# Reshaping a nanobody against a Microbacterium YciI family protein

The starting design is a 126-residue nanobody that lays its CDR3 loop along a strand of its target, a YciI family protein from Microbacterium. None of these binders was made or tested, so every structure and binding effect is a prediction.

Target sequence: MDFLITAHDADDAIERRREHRPAHLENVRRVARGGHVRSAGAILDAEGQMVGSTLHVTFPSRRDLQAWLDSDPYTVGQVWQTVSVQEIRLANLSDPAPQ

Starting nanobody: QVQLQESGGGLVQAGGSLRLSCAASGNISSFPLLGWYRQAPGKERELVASISSTGATAYADSVKGRFTISRDNAKNTVYLQMNSLKPEDTAVYYCAAVKWFDYNGNTPTLTLKIYWGQGTQVTVSS

Structure prediction before any mutation:
Amino acid sequence: MDFLITAHDADDAIERRREHRPAHLENVRRVARGGHVRSAGAILDAEGQMVGSTLHVTFPSRRDLQAWLDSDPYTVGQVWQTVSVQEIRLANLSDPAPQ
Amino acid sequence: QVQLQESGGGLVQAGGSLRLSCAASGNISSFPLLGWYRQAPGKERELVASISSTGATAYADSVKGRFTISRDNAKNTVYLQMNSLKPEDTAVYYCAAVKWFDYNGNTPTLTLKIYWGQGTQVTVSS
């Protein structure tokens, strides 16, 4: 199942994001090595400050995704205040065979 | 509903140790995070330590290496071992249960919600 994740940081989380970012990146890299991450990045404000995260991931179920979200360093360190999770369907962008 | 009751607070000299306990009742299994917060007079309540259901932990920088959070699932209890205490650690300490909560019932968006204990006073004298 493919999911789009949009997370927004707590208003006071700038320093907590900095503190927990190395562990968060390692946690994301771990699931990326397992084939679970199609893309990931920080959401920026108009000044280029990191204020959230966006991820496109694949997991067998919403329950498996929730377990990963609950254990992420940005959850445990309370960097993220809100998380939006939406299941998505990827479009097939391969050209059809002629005929 | 969850109810949280802290114990183990008190007066201790600087450099000393205390162990805080938090007994939980109700449906704690629905809470992916348990933690400790503290609030000194005139200051905002701050996260001290948290622990996930899988054992992942986070600590405030001011307590790293001195404080250890743990949980005992059989006793439905979370602990905070506080070593090398400083006068700056003086505060009311609150146990907390934390989960992603859907305030609107049908939205894709979850917000962290915190359920608080009553608090226990820790006072560190110089």

Numbering runs sequentially along each chain, with no antibody scheme. In CDR3, P108, L110 and L112 form backbone hydrogen bonds with target V85, V83 and Q81, respectively, much like an added strand in a sheet. The binder's W100 rests against target T75 and the stretch from W80 to V83.

Next to this, the binder's L33, Y37, L47, S50 and A58 gather around target T75 to Q78, where a helix ends.

## 1. What does L110->F do to the strand pairing?

This swap is predicted to be damaging. The binder's L110 pairs with target V83 through its backbone, but with phenylalanine there, the nanobody has no reliable placement. Phenylalanine can make the same backbone bond, so that contact alone does not explain the loss. The starting design remains the parent sequence, the best so far and the base for the next mutant.

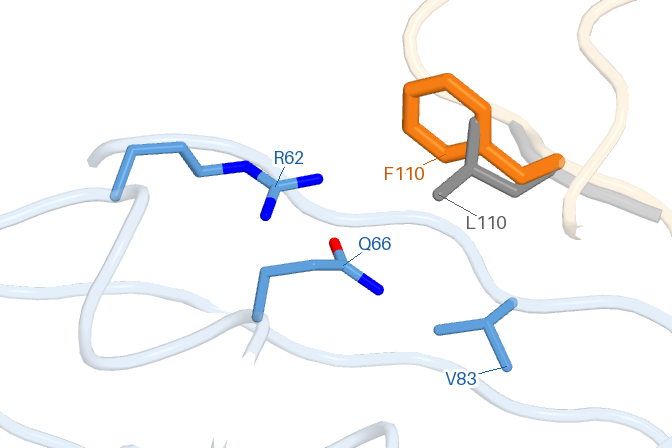
L110->F near target R62, Q66 and V83, with the old side chain gray, the new one orange and target residues blue. Each close-up shows one of several predicted models, with close polar atoms joined by dashes; the text counts only contacts that most of the models share.

## 2. How does L33->Y/L110->F/T111->V fare?

The combination is predicted to be severely damaging. In the parent sequence, L33 in CDR1 touches target T75 and V76, and T111 lies against target T82. The mutant has no dependable binding position. A bulky tyrosine or the loss of threonine's hydroxyl may add to the cost of F110.

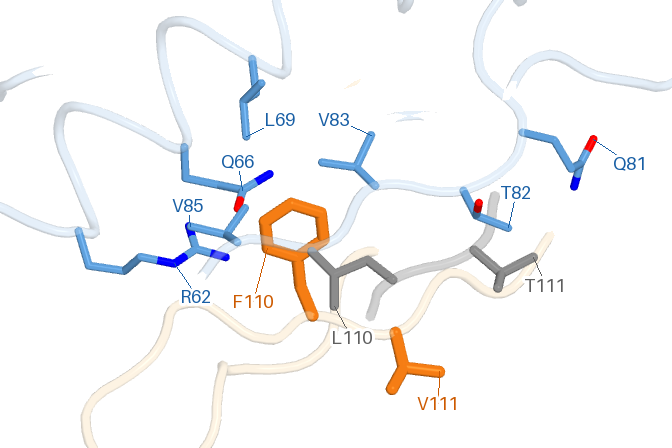
L110->F/T111->V laid onto the parent's pose, near target R62, Q66, T82 and V83.

## 3. What comes of adding charges with P32->L/L110->D/L112->R?

These swaps are predicted to be highly damaging. They replace P32, a CDR1 contact with target D70, and put charges on the CDR3 positions paired with target V83 and Q81. No convincing complex emerges. Aspartate generally suits strands poorly, making D110 a plausible but unproven cause.

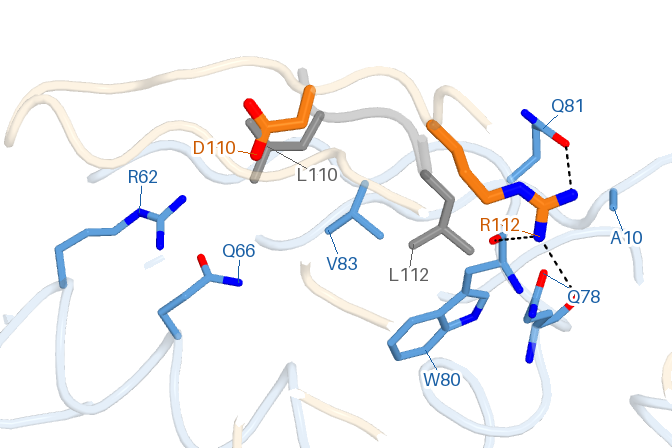
L110->D/L112->R beside target Q78, W80, Q81 and V83.

## 4. Does the interface suit P32->I/T111->V?

The pair is predicted to be damaging. The binder's P32 and T111 meet target D70 and T82, whereas their replacements cannot be placed with confidence. Losing proline may loosen CDR1, and valine copies threonine's shape without its polarity, but neither effect is isolated.

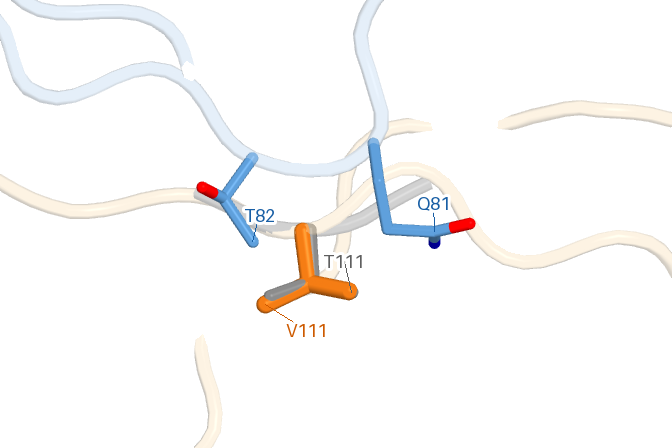
T111->V beside target Q81 and T82.

## 5. What happens with L110->D/I114->N?

This more polar CDR3 is predicted to be damaging. Beforehand, L110 pairs with target V83 and I114 only grazes target Q78. Afterward, the binding arrangement is uncertain. Both new residues favor strands less than the old ones, which could unsettle the loop's extended shape.

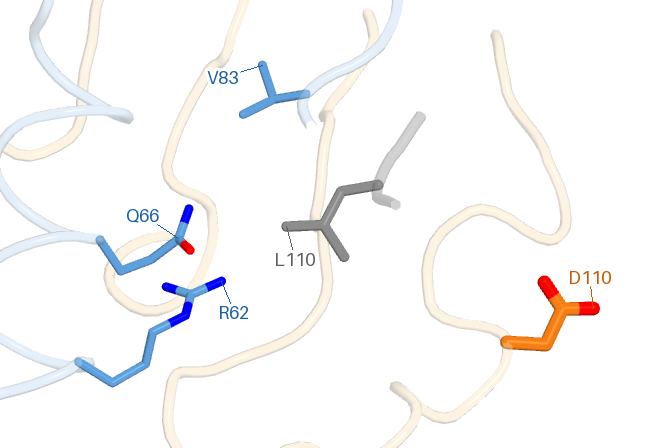
L110->D overlaid on the parent's pose, with target R62, Q66 and V83.

## 6. How does P108->K/T111->Y/L112->R change the fit?

The trio is predicted to be advantageous and becomes the parent sequence. K108 keeps the backbone bond to target V85, though proline's contact with target Q86 goes, and Y111 still rests on target T82. R112 preserves the pairing with target Q81 and adds hydrogen bonds to target Q78 and Q81, despite the like charge of target R16 nearby.

Elsewhere, binder S50 and T109 gain hydrogen bonds to target Q78 and S84, L47 reaches target R16, and P32 leaves target D70. Arginine's long, polar side chain seems suited to these glutamines, although it cannot take sole credit and did not rescue mutant 3.

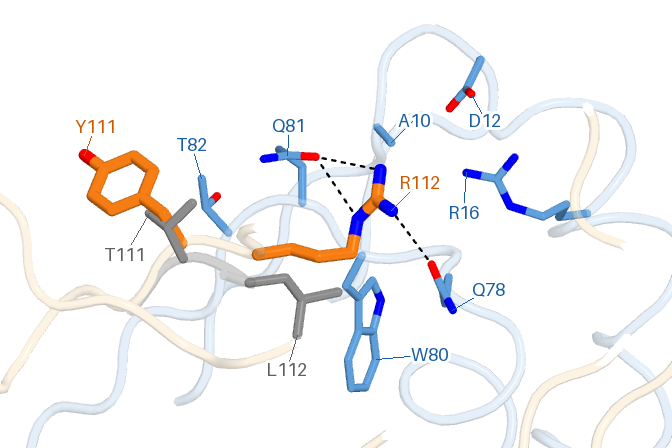
T111->Y/L112->R among target R16, Q78, W80, Q81 and T82.

## 7. What does K108->P/L110->E/Y111->P do to CDR3?

It is predicted to be strongly damaging. These positions line up against target V85, V83 and T82, and the mutant finds no trustworthy fit. Proline at 108 already paired in the starting design, so suspicion falls more on the acid at 110 and on P111, whose ring restricts the backbone mid-strand.

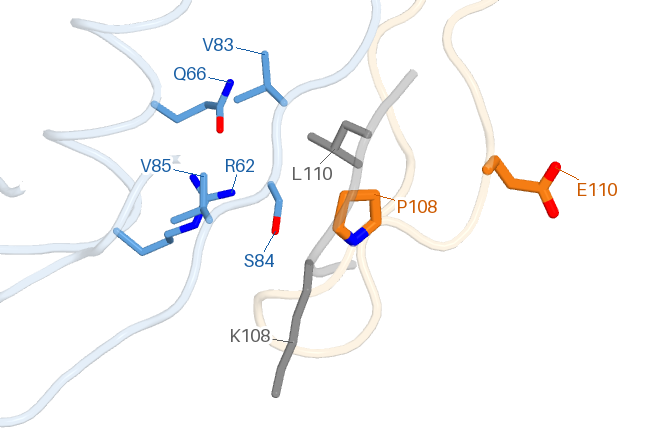
K108->P/L110->E alongside target V83, S84 and V85.

## 8. Where does S52->Q/Y59->T/R112->N lead?

This mutant is predicted to be severely damaging. S52 and Y59 in CDR2 only brush target V76 and H20, while R112 bonds with target Q78 and Q81. With all three replaced, the complex is poorly defined. Asparagine may be too short to stand in for arginine, though the CDR2 swaps could also matter.

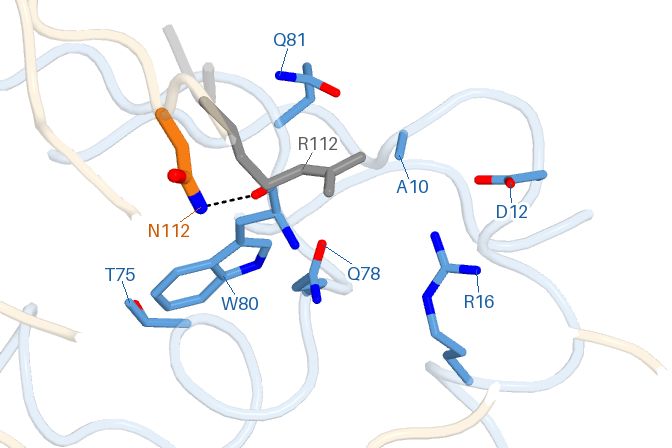
R112->N near target R16, Q78, W80 and Q81.

## 9. What is the effect of A58->G/T107->I?

Together they are predicted to be damaging. In CDR3, I107 gains packing and a backbone hydrogen bond with target R62, which threonine hardly reached. In CDR2, however, G58 loses most of alanine's contact with target V76, and the binder's W100 also leaves target T75. Alanine's small methyl group may be worth more than the new contact.

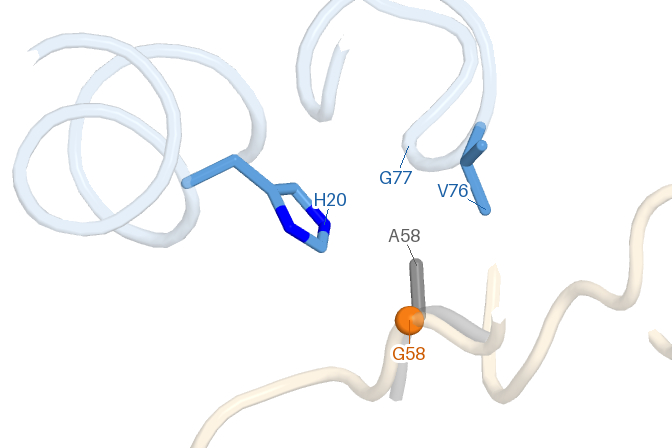
A58->G with target H20, V76 and G77.

## 10. How does the nanobody respond to L33->A/L110->E/I114->N?

The set is predicted to be very damaging. L33 in the parent sequence touches target T75, V76 and Q78, a span alanine is unlikely to cover. The mutant also puts an acid opposite target V83 and alters a faint contact with target Q78. Without a credible bound structure, these possible causes stay entangled.

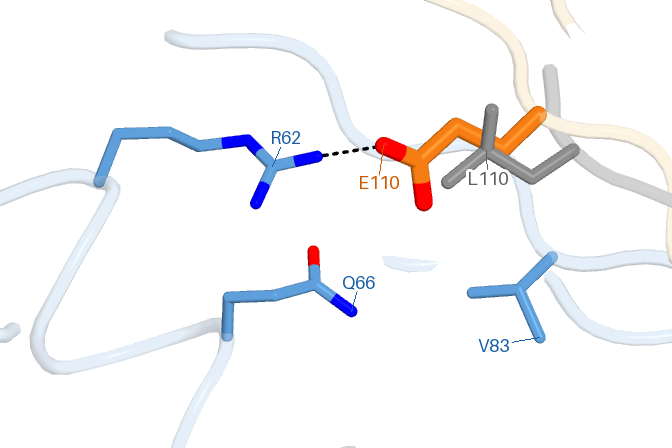
L110->E near target R62, Q66 and V83.

## 11. Does the branching change in L33->I matter?

The swap is predicted to be tolerated, with no clear gain, and is not kept. Isoleucine holds on to target T75 and V76 but not Q78. Binder S50 and T109 lose hydrogen bonds to target Q78 and S84, while W100 gains one to target T75 and P32 returns to target D70. These exchanges appear to balance.

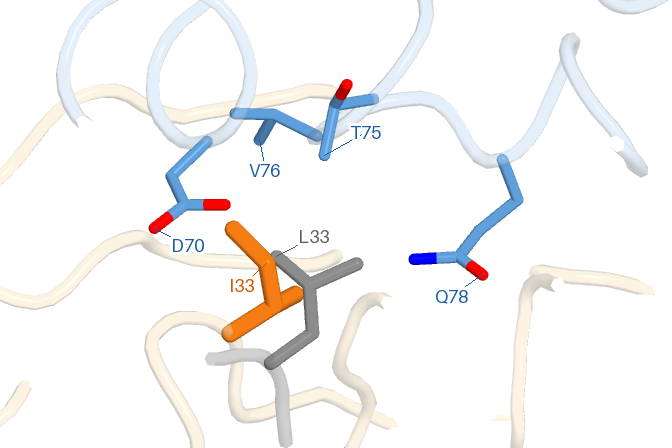
L33->I beside target D70, T75, V76 and Q78.

## 12. What does Y59->K bring to CDR2?

Lysine is predicted to be tolerated but neutral, so the parent sequence stands. Tyrosine skims target H20, and lysine skims target E19 and H20 without forming a salt bridge. The position seems peripheral. The bonds from binder S50 and T109 to target Q78 and S84 again disappear at little apparent cost.

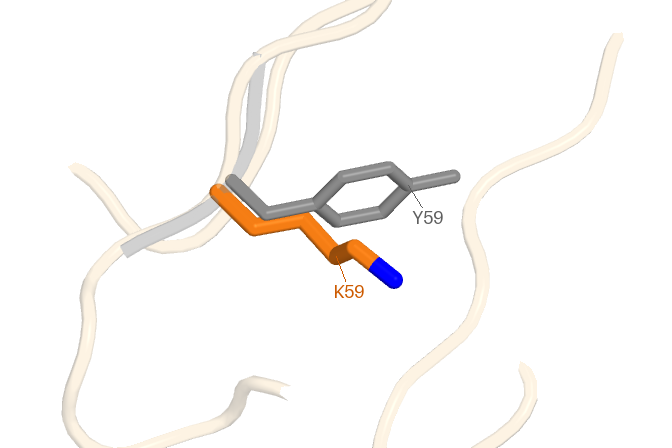
Y59->K, with no target residue close enough to draw.

## 13. How does K108->Q/L110->F play out?

This pair is predicted to be advantageous, and both swaps enter the parent sequence. Q108 and F110 retain the backbone bonds to target V85 and V83, while W100 loses its contact with target T75, so the contacts do not explain the gain.

L110->F alone was damaging in the starting design. The remodelled CDR3 may accommodate the ring better, or removing lysine's charge may supply the benefit.

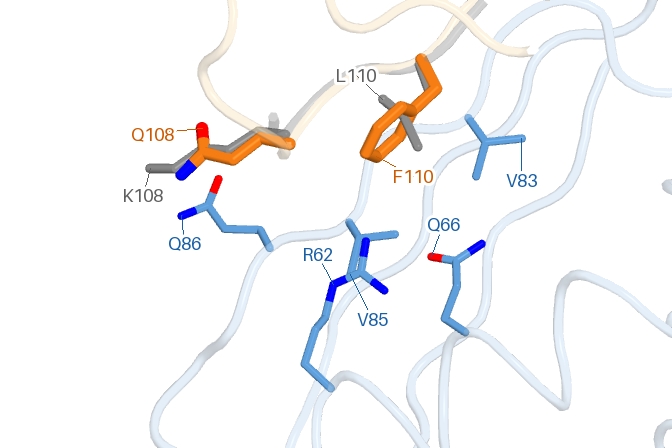
K108->Q/L110->F with target R62, Q66, V83, V85 and Q86.

## 14. Is there room for T109->Y?

Tyrosine is predicted to be tolerated, leaving the design about level, and T109 stays. The ring trades threonine's hydrogen bond with target S84 for packing against the same residue, and binder R112 gains a bond to the backbone of target W80. Either kind of contact seems acceptable at 109.

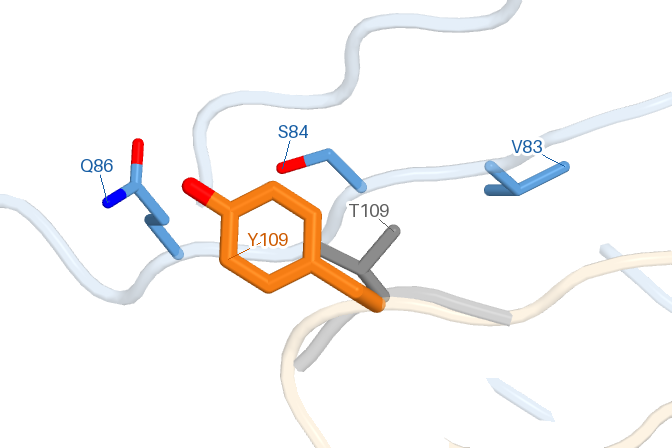
T109->Y beside target V83, S84 and Q86.

## 15. What follows from I51->T?

The swap is predicted to be advantageous and is carried into the parent sequence. Neither residue at this CDR2 position makes lasting contact with the target. Elsewhere, binder R112 gains a hydrogen bond to the backbone of target W80, and L33 leaves target V76. The effect may be indirect, through the set of CDR2. The new bond is an incomplete explanation, since mutant 14 gained it without improving.

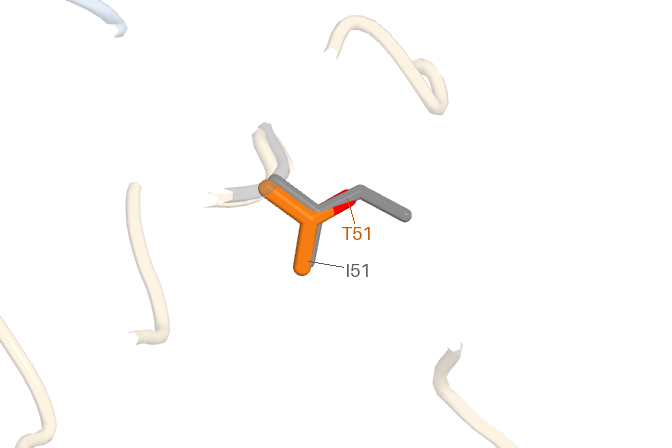
I51->T, with no target residue near enough to show.

## 16. What do the smaller side chains of L33->V/W100->G do?

They are predicted to be severely damaging. W100 lies across target W80 to V83, while glycine makes no stable contact, and position 33 moves from target T75 to V76. The whole nanobody shifts, breaking the bonds from its Y37 and S50 to target Q78.

New contacts from binder V98 to target Q78, and from F101 to target Q66 and V83, do not compensate. Losing tryptophan's broad ring is the likelier cause, though valine may contribute.

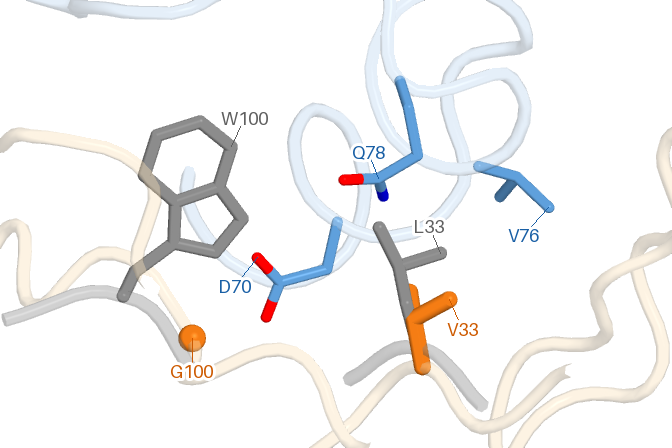
L33->V/W100->G near target D70, V76 and Q78, with the parent laid onto the mutant's pose.

## 17. How does CDR2 take S50->N/Y59->Q?

The change is predicted to be highly damaging. N50 keeps serine's bond to the backbone of target V76 and adds packing there, but loses the bond to target Q78. Q59, like tyrosine, scarcely meets target H20. Binder A56 moves from target V76 to S71, L33 regains target V76, and T109 loses its bond to target S84.

Mutants 11 and 12 lost the same hydrogen bonds harmlessly, so crowding by the larger asparagine is a more plausible explanation.

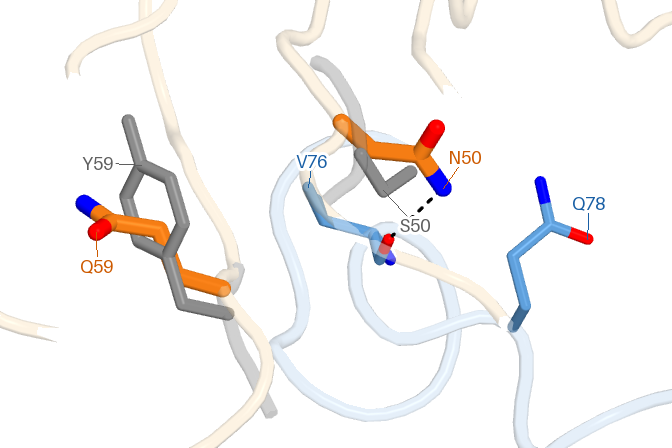
S50->N/Y59->Q with target V76 and Q78.

## 18. What results from F110->D/Y111->T/R112->Q?

These swaps are predicted to be strongly damaging. The original segment runs along target Q81 to V83, with R112 also bonding to target Q78 and W80. Its replacement has no well-supported position. Removing both rings and the arginine while adding an aspartate probably undermines the strand pairing.

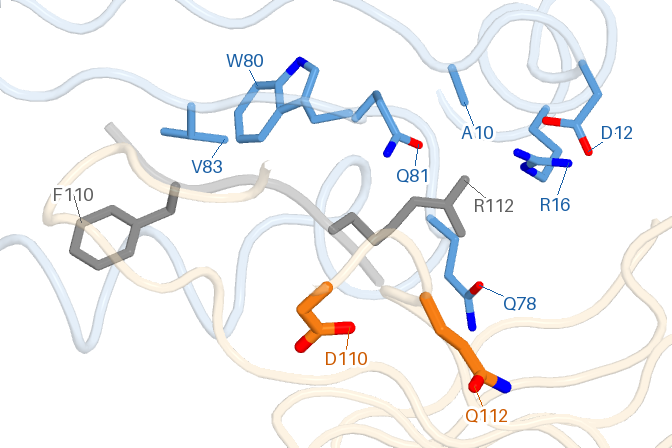
F110->D/R112->Q superimposed on the parent's pose, near target Q78, W80, Q81 and V83.

## 19. Can CDR2 accommodate S52->Y?

This single swap is predicted to be severely damaging. Serine makes only glancing contact with target V76, yet tyrosine leaves the nanobody without a reliable fit. The ring may crowd the interface or distort CDR2, and extra bulk here could also have hurt mutant 8.

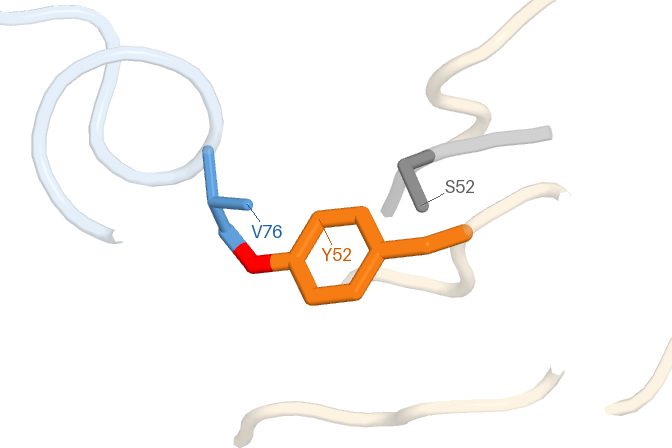
S52->Y beside target V76.

## What this target wants from a binder

The best design is mutant 15, which carries I51->T/P108->Q/L110->F/T111->Y/L112->R. Relative to the start, these swaps together are predicted to be strongly advantageous, and the interface is modelled with confidence.

Final nanobody: QVQLQESGGGLVQAGGSLRLSCAASGNISSFPLLGWYRQAPGKERELVASTSSTGATAYADSVKGRFTISRDNAKNTVYLQMNSLKPEDTAVYYCAAVKWFDYNGNTQTFYRKIYWGQGTQVTVSS

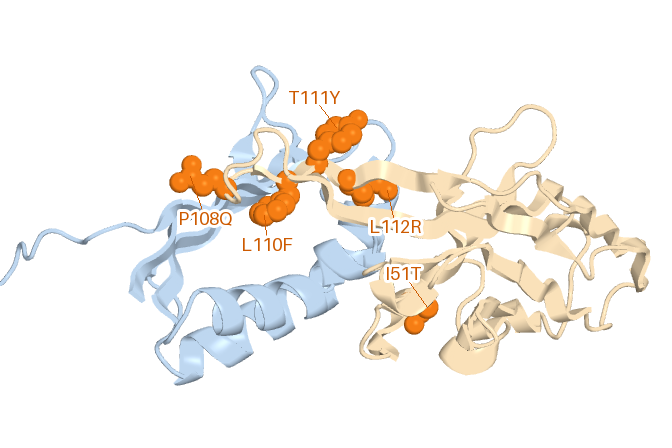
The final complex, with the target pale blue, the binder pale orange and side chains that differ from the start as orange spheres.

The predictions favor a CDR3 whose residues 108 to 112 pair as a strand with target Q81 to V85. The best version has glutamine at 108, aromatic rings at 110 and 111, and an arginine at 112 that reaches target Q78, W80 and Q81, although these swaps arrived in groups. A large aromatic at binder position 100 covers the adjoining surface.

Around target T75 to Q78, the predictions favor leucine or isoleucine at binder position 33, small side chains at 50 and 52, and alanine at 58. Framework Y37 and L47 add contacts there but were never varied. Threonine is favored over isoleucine at 51 without steadily touching the target, while 59 and 109 allow some variation.

The predictions argue against a bulky ring at 52. Less directly, since these swaps always had company, they also disfavor an acid at 110, proline at 111, a shorter replacement for R112, a larger residue at 50, and glycine at 58 or 100.